Scientist: How can a small protein grip a surface that mixes greasy side chains, charges and exposed backbone, when every polar group it covers must give up water?

Colleague: That is the problem nitrilotriacetate monooxygenase component B poses for this 94-residue minibinder. The structures and binding effects, however plausible, are computed rather than measured.

Scientist: The target is: MSMSMIAEDTLMCDSPWGHTEFESKTLRNLLGCYPTGVAVVTTRTADGRDVGVTINSFASLSLDPPLVLWSLVNHSPNLAVFRDCQHFTINILGKDHQELAMRFANPRIENKFEDVAIHITPEGIPALHGAIATLVCENHKQDHIGDHLLMVGHVRRIGSETGKPLVFHSGAFTALHEAR

The starting binder, our first baseline, is: MSFEYDGKVSLGNPDPSEFIDVEILRFEEDGEVYVALVDKETKNVMLMPLTEEMRKLLKQDKGIVEDLKKVIEKYKDNEKVRKAAEDLLKELES

The predicted pose of the binder on its target:
């Protein structure tokens, strides 16, 4: 069944109200209709190693107390680091930061912080220079939910710079000014 | 938009952090050129525009040229995959 406008009344579905059985690929495609921002989450291990990962799962949760959330897939090599860290920084990326997004999303890159401009927060962890927003968080709560670890951060320090956001939509990094 | 390798690749909205072991290929659609990260196990794909800054980043990957050559040989009978790898190799050679 193509994207042709069938009007939710017809052959695309088990019923007028959609499908109750579906493949993960079909669900993933539907989730792609919902654009997100792009962030890199950074921290420093107890032995002084900087770690970062590109995500699209960031969301606000609460203003009082100030909480945010994000999630990390269970088989990520970074799972234990982010599960056990006391603090992490959420670095929201701008449209001109596509190479940063790629650098922290591409598992083939070993020295991810080489030649990356950072500053070290009072909490002792990296923040990416030039991010359009930074949220320095305490690692507040985690829950294993489905195939991800849900992370809740308590926001303790914030920063911002001017810039248009980097957008993730239908599997592609893009920007706001045009839908393509 | 769909990214057609073997007719089963879906662009969707994969979590970028789930990409653990990837092939990197060139993908072009509607006049726009992308870097495609294809997870070797799941075949999920994410796309980034292939800009000059992205080319510079990819040239820092010391193994990418050899891995592209392996993809070209492995998929020699799959024109779409082979060409995607060949075209990226050309883009990366200075």
């Amino acid at each position: 069944m193509s994207m042709s406008m069938i009007a939710e009344d017809t052959l695309m579905c088990d019923s007028p109200w959609g499908h109750t059985e579906f493949e993960s690929k079909t669900l993933r495609n539907l989730l792609g209709c919902y654009p997100t921002g792009v962030a890199v989450v950074t921290t420093r291990t107890a032995d002084g190693r900087d770690v970062g990962v590109t995500i699209n799962s960031f969301a606000s949760l609460s203003l009082d107390p100030p909480l945010v959330l994000w999630s990390l897939v269970n088989h990520s090599p970074n799972l234990a680091v982010f599960r056990d860290c006391q603090h992490f920084t959420i670095n929201i990326l701008g449209k001109d930061h596509q190479e940063l997004a790629m650098r922290f999303a591409n598992p083939r890159i070993e020295n991810k912080f080489e030649d990356v401009a950072i500053h070290i927060t009072p909490e002792g962890i990296p923040a990416l220079h030039g991010a359009i927003a930074t949220l320095v968080c305490e690692n507040h709560k985690q829950d294993h939910i489905g195939d991800h670890l849900l992370m809740v951060g308590h926001v303790r320090r914030i920063g911002s710079e001017t810039g248009k956001p980097l957008v993730f939509h239908s599997g592609a990094f893009t920007a706001l000014h045009e839908a393509r | 938009m769909s990214f057609e390798y073997d007719g089963k690749v879906s662009l969707g909205n994969p979590d970028p952090s789930e990409f653990i072991d990837v092939e990197i290929l060139r993908f072009e659609e509607d006049g726009e050129v992308y870097v495609a990260l294809v997870d070797k196990e799941t075949k999920n794909v994410m796309l980034m525009p292939l800009t000059e800054e992205m080319r510079k980043l990819l040239k820092q990957d010391k193994g990418i040229v050899e891995d592209l050559k392996k993809v070209i040989e492995k998929y020699k009978d799959n024109e779409k995959v082979r060409k995607a790898a060949e075209d990226l190799l050309k883009e990366l050679e200075s």

Binder loop residue Pro16 touches target Thr54, Ile55, Asn56 and Phe168. With phenylalanine in its place, should we expect improvement?

Colleague: Yes, improvement is expected, and this becomes the baseline. The ring retains those partners and reaches target Val38 and Phe173, probably filling a hydrophobic pocket more fully. Its backbone also hydrogen-bonds to Asn56.

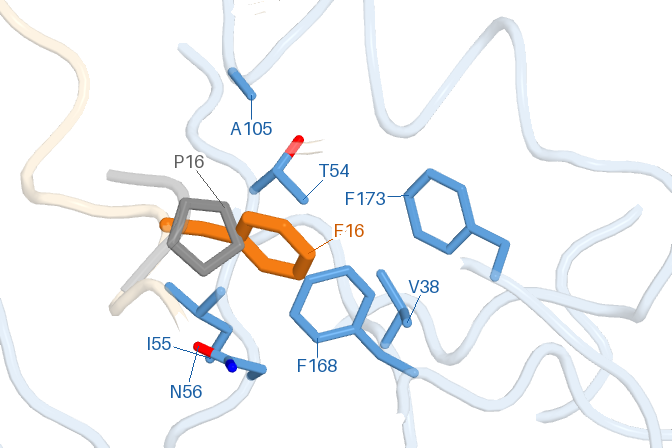
Phenylalanine (orange) in place of Pro16 (gray), with target residues in blue, including Val38, Phe168 and Phe173. These views use one predicted model apiece and draw its polar contacts as dashes; a bond that most other predictions lack is treated as absent in the text.

Scientist: How is binding affected by serine in place of Leu11, a loop residue resting against target Met5?

Colleague: Negatively, in the prediction. Serine only grazes target Gly32, and the binder shifts. Leucine may help steady this baseline's loop.

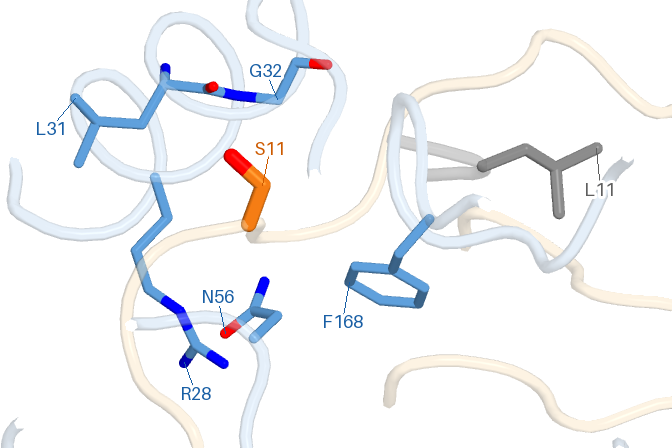
Serine in place of Leu11, near target Arg28, Leu31 and Gly32.

Scientist: Val33, in the binder's second strand, has no lasting target contact. Would a mutant with leucine there bind less well?

Colleague: Yes, far less well by prediction, with no reliable placement on the target. Contacts don't explain it; perhaps leucine disturbs the binder's own packing.

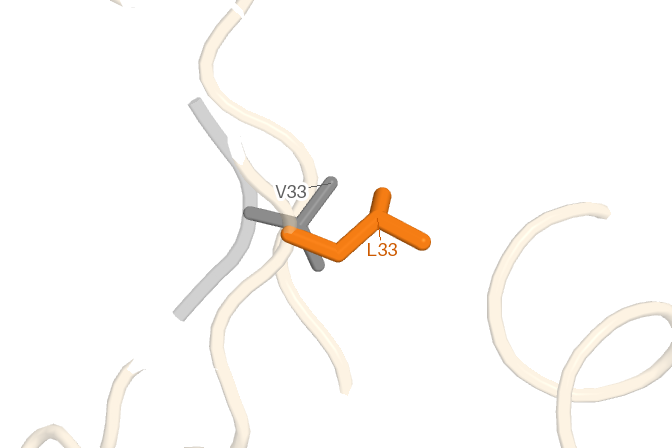
Leucine in place of Val33, overlaid on the earlier pose, with no target residue close enough to draw.

Scientist: Ile64, in the binder's second helix, just brushes target Arg108. True or false: with glutamate in its place, binding suffers.

Colleague: True, the predicted loss is large, and no convincing complex emerges. A charge may be poorly tolerated where a hydrophobic side chain supports the fold.

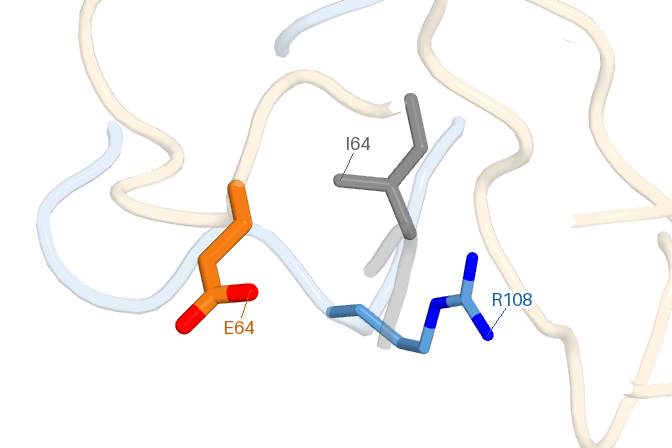
Glutamate in place of Ile64, overlaid on the earlier pose beside target Arg108.

Scientist: Glutamate in place of neighbouring Gly63, which also skims target Arg108: keep or toss?

Colleague: Toss; modelled binding worsens. Glutamate lies against Arg108 without forming a salt bridge, while binder Glu18 loses its bridge to target Arg28. Nearby opposite charges evidently need not pair.

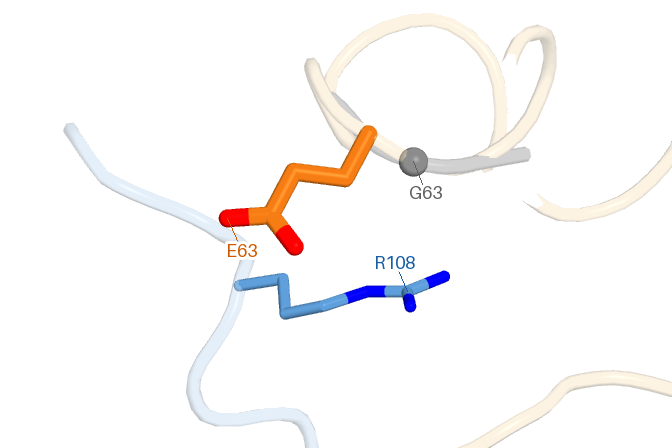
Glutamate in place of Gly63, beside target Arg108.

Scientist: Leu37, in the binder's second strand, meets target Met102, Ala105 and Asn106. Should we expect arginine there to help?

Colleague: No, expect a decline. Arginine retains only Met102, and the binder moves. This largely nonpolar patch probably suits leucine better than a long, charged side chain.

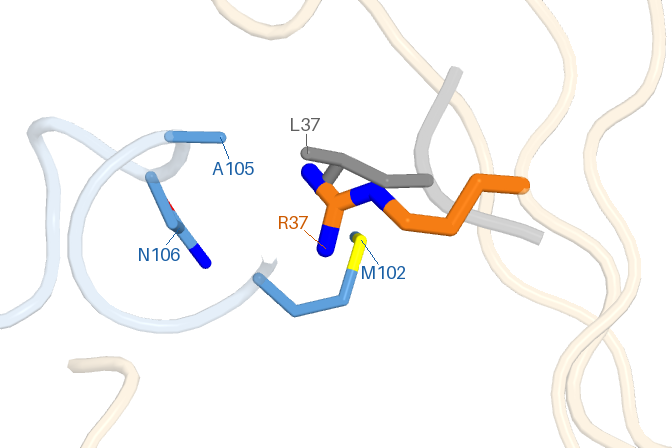
Arginine in place of Leu37, with target Met102, Ala105 and Asn106.

Scientist: Binder loop residue Asp61 hydrogen-bonds to target Asn106 and forms a salt bridge with Arg108. What does asparagine there do to binding?

Colleague: It hurts greatly in the prediction, leaving the binder's position uncertain. Asparagine is similar in size but neutral, which suggests that the charge matters.

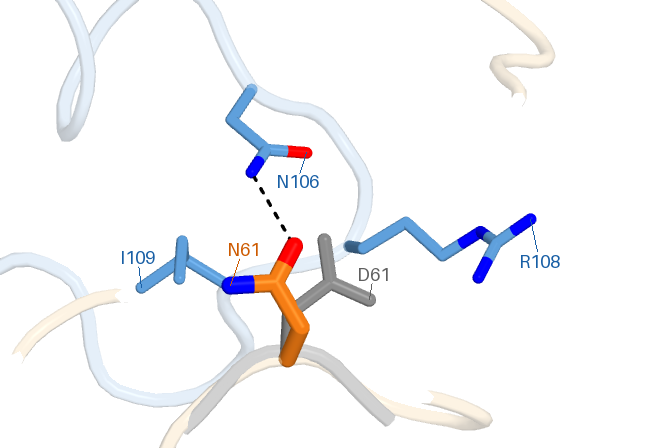
Asparagine in place of Asp61, overlaid on the earlier pose near target Asn106, Arg108 and Ile109.

Scientist: Leu47, in the binder's third strand, touches target Met3 and pairs backbones with Gly171. Would threonine in its place bind less well?

Colleague: No, it is predicted to bind better, and joins Phe16 in the baseline. It preserves the pairing and adds a hydrogen bond to Gly171's backbone. Its beta-branched shape, forking next to the main chain, may also favor the strand.

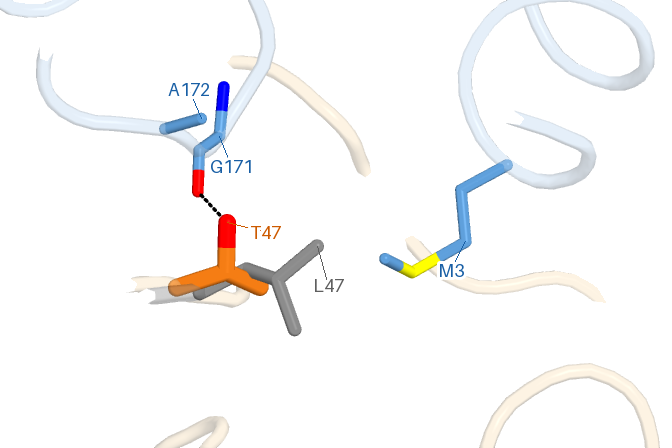
Threonine in place of Leu47, with target Met3, Gly171 and Ala172.

Scientist: Take serine in place of Leu11, isoleucine in place of Val22 and lysine in place of Pro49. Leu11 now touches target Met3 and Ser170, with backbone bonds to Asn29 and Gly171. First-strand Val22 meets target Pro107 and Arg108; third-strand Pro49 grazes target Gln98. True or false: this mutant binds less well.

Colleague: False; computed binding is about equal, so the baseline stays. All three positions keep their contacts. Serine's earlier cost isn't apparent, perhaps because backbone bonds now hold that loop, though the accompanying mutations could mask it.

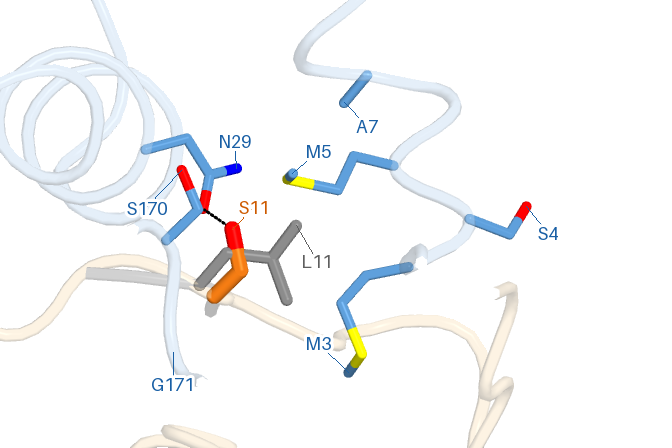
Serine in place of Leu11, near target Met3, Asn29, Ser170 and Gly171.

Scientist: Consider tyrosine in place of Phe16, aspartate in place of Glu18 and methionine in place of Glu29. Phe16 occupies its pocket, loop residue Glu18 bridges to target Arg28 and touches Val73, and first-strand Glu29 skims target Met1. Keep or toss?

Colleague: Toss; predicted binding weakens. Tyrosine loses target Val38, aspartate loses the salt bridge, and methionine finds no steady partner. A hydroxyl in a greasy pocket or a shorter acid could be responsible, but neither is tested alone.

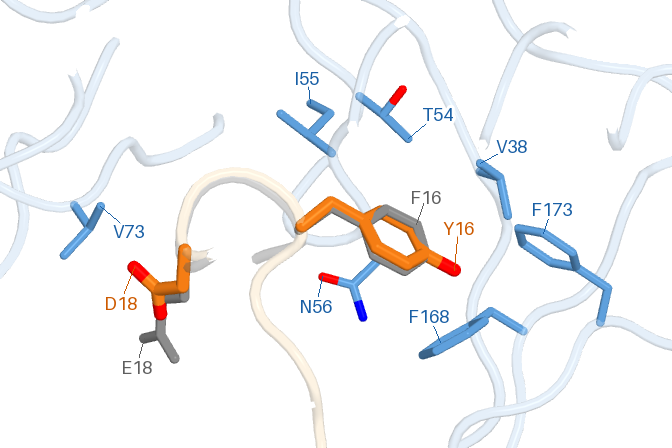
Tyrosine in place of Phe16 and aspartate in place of Glu18, near target Val38, Val73 and Phe168.

Scientist: In the binder's loops, Phe19 brushes target Ala105 and Pro107, Ile20 touches target His75, and Asp61 holds target Asn106 and Arg108. Should we expect improvement from tryptophan in place of Phe19 and threonine in place of both Ile20 and Asp61?

Colleague: No, expect a steep decline. These positions keep their partners, but Thr61 cannot form the salt bridge. That echoes the asparagine mutant, even though binder Asp21 now pairs with Arg108. The other mutations may contribute too.

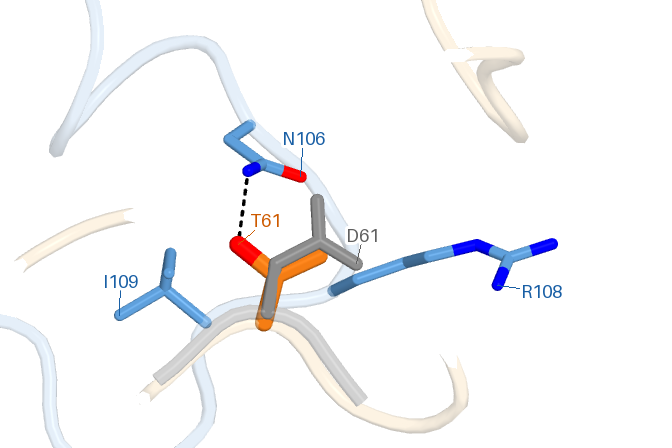
Threonine in place of Asp61, with target Asn106, Arg108 and Ile109.

Scientist: How is binding affected by isoleucine in place of Val22 alone? Valine rests on target Pro107 and Arg108, with a backbone bond to the latter.

Colleague: Negatively, as modelled. The binder shifts, and isoleucine only skims target Asn106 and Arg108. Extra bulk may be awkward here, but isoleucine keeps valine's contacts in the earlier combination, so context seems to matter.

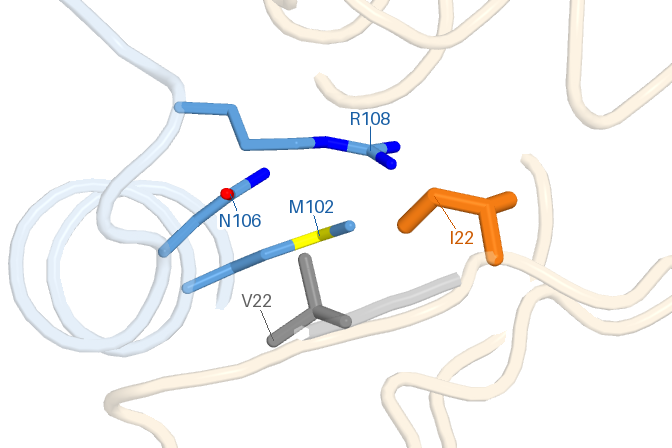
Isoleucine in place of Val22, near target Met102, Asn106 and Arg108.

Scientist: Take leucine in place of Asp15, with isoleucine in place of both Thr47 and Met54. Loop residue Asp15 touches target His148 and bonds through its backbone to Asn56, Thr47 bonds to target Gly171, and first-helix Met54 meets target Met102. Would this mutant bind less well?

Colleague: No, it is predicted to bind better, and becomes the baseline. Leu15 touches target Ser57, and Ile54 meets target Glu99. Ile47 pairs backbones with target Gly171 and Phe173 and lies against Ala172. Like threonine, it is beta-branched, which may suit the strand, but no single mutation can take the credit. The gain comes despite binder Phe16 losing target Val38 and Phe173, and binder Glu18 losing its salt bridge.

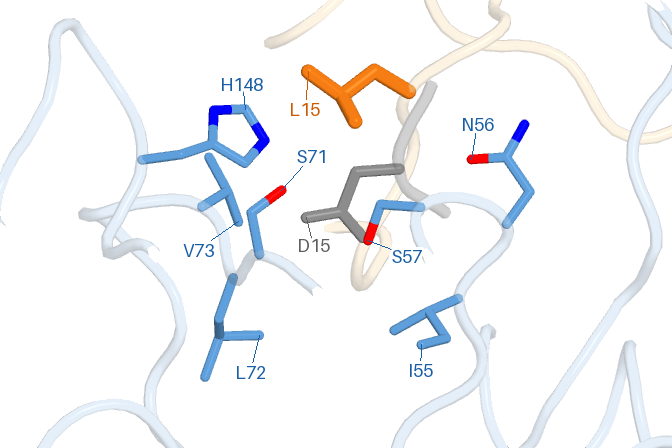
Leucine in place of Asp15, near target Asn56, Ser57 and His148.

Scientist: Consider phenylalanine in place of Ser17, with glutamine in place of both Thr42 and Gly63. Loop residue Ser17 touches target Leu72 and hydrogen-bonds to His148 and Val73's backbone. The other two graze target Arg28 and Arg108, respectively. True or false: binding falls below the baseline.

Colleague: True, in the prediction. Phe17 takes over the pocket, while binder Phe16 moves to target His148. Gln42 bonds to target Arg28 and His75, and Gln63 leans on target Arg108. Competing rings and the loss of serine's bonds are plausible causes, though neither is isolated.

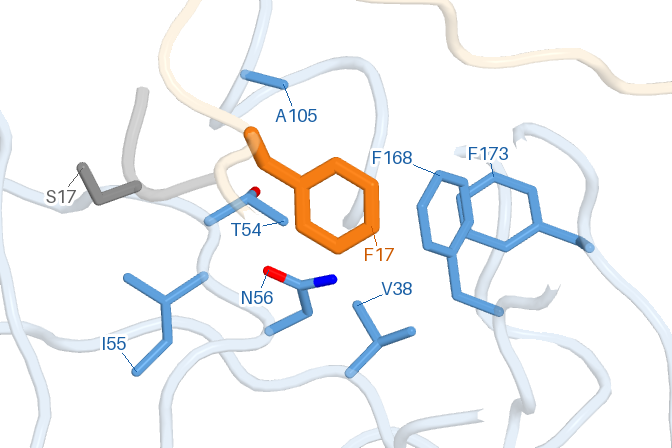
Phenylalanine in place of Ser17, near target Thr54, Ile55, Phe168 and Phe173.

Scientist: Binder loop residue Lys62 forms a salt bridge with target Glu110 and pairs backbones with Arg108. Tyrosine in its place: keep or toss?

Colleague: Either; predicted binding hardly changes, so the baseline retains lysine. Tyrosine preserves the backbone bond and still touches Glu110, suggesting this salt bridge is dispensable.

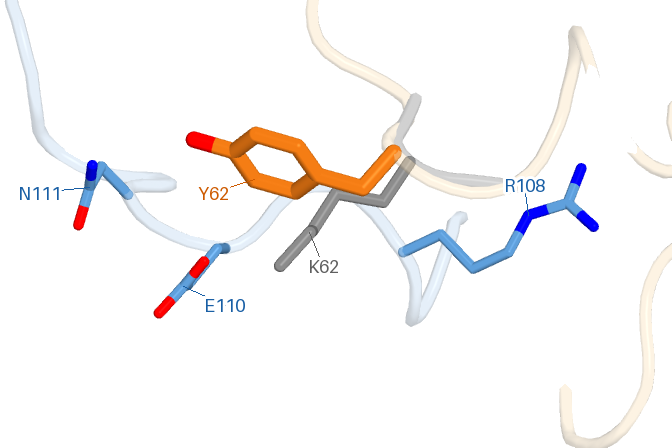
Tyrosine in place of Lys62, with target Arg108, Glu110 and Asn111.

Scientist: Which design comes out best overall?

Colleague: The one carrying Leu15, Phe16, Ile47 and Ile54. It is predicted to bind far better than the start, with a confidently modelled interface.

Its sequence is: MSFEYDGKVSLGNPLFSEFIDVEILRFEEDGEVYVALVDKETKNVMIMPLTEEIRKLLKQDKGIVEDLKKVIEKYKDNEKVRKAAEDLLKELES

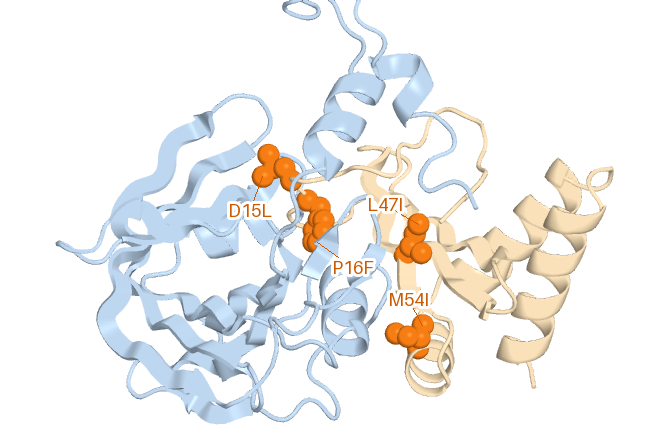
The final complex, with the target pale blue, the binder pale orange and the side chains changed from the start as orange spheres.

Scientist: So what does this target want from a binder?

Colleague: The predictions favor phenylalanine at binder position 16, against target Thr54, Ile55, Asn56 and Phe168, with a small hydrogen-bonding neighbour at 17. They favor a beta-branched residue at binder position 47, pairing backbones with target Gly171, and leucine at binder position 37, against target Met102 and Ala105. Among charges, binder Asp61 facing target Arg108 has the strongest support. Binder Leu15 and Ile54 are supported only as part of a combination.

They disfavor neutralizing binder position 61, putting arginine at 37, or adding a competing ring at 17, and they leave Val22 and Gly63 as the safer choices. They also favor preserving binder Val33 and Ile64, which have little or no target contact but may hold the binder in shape.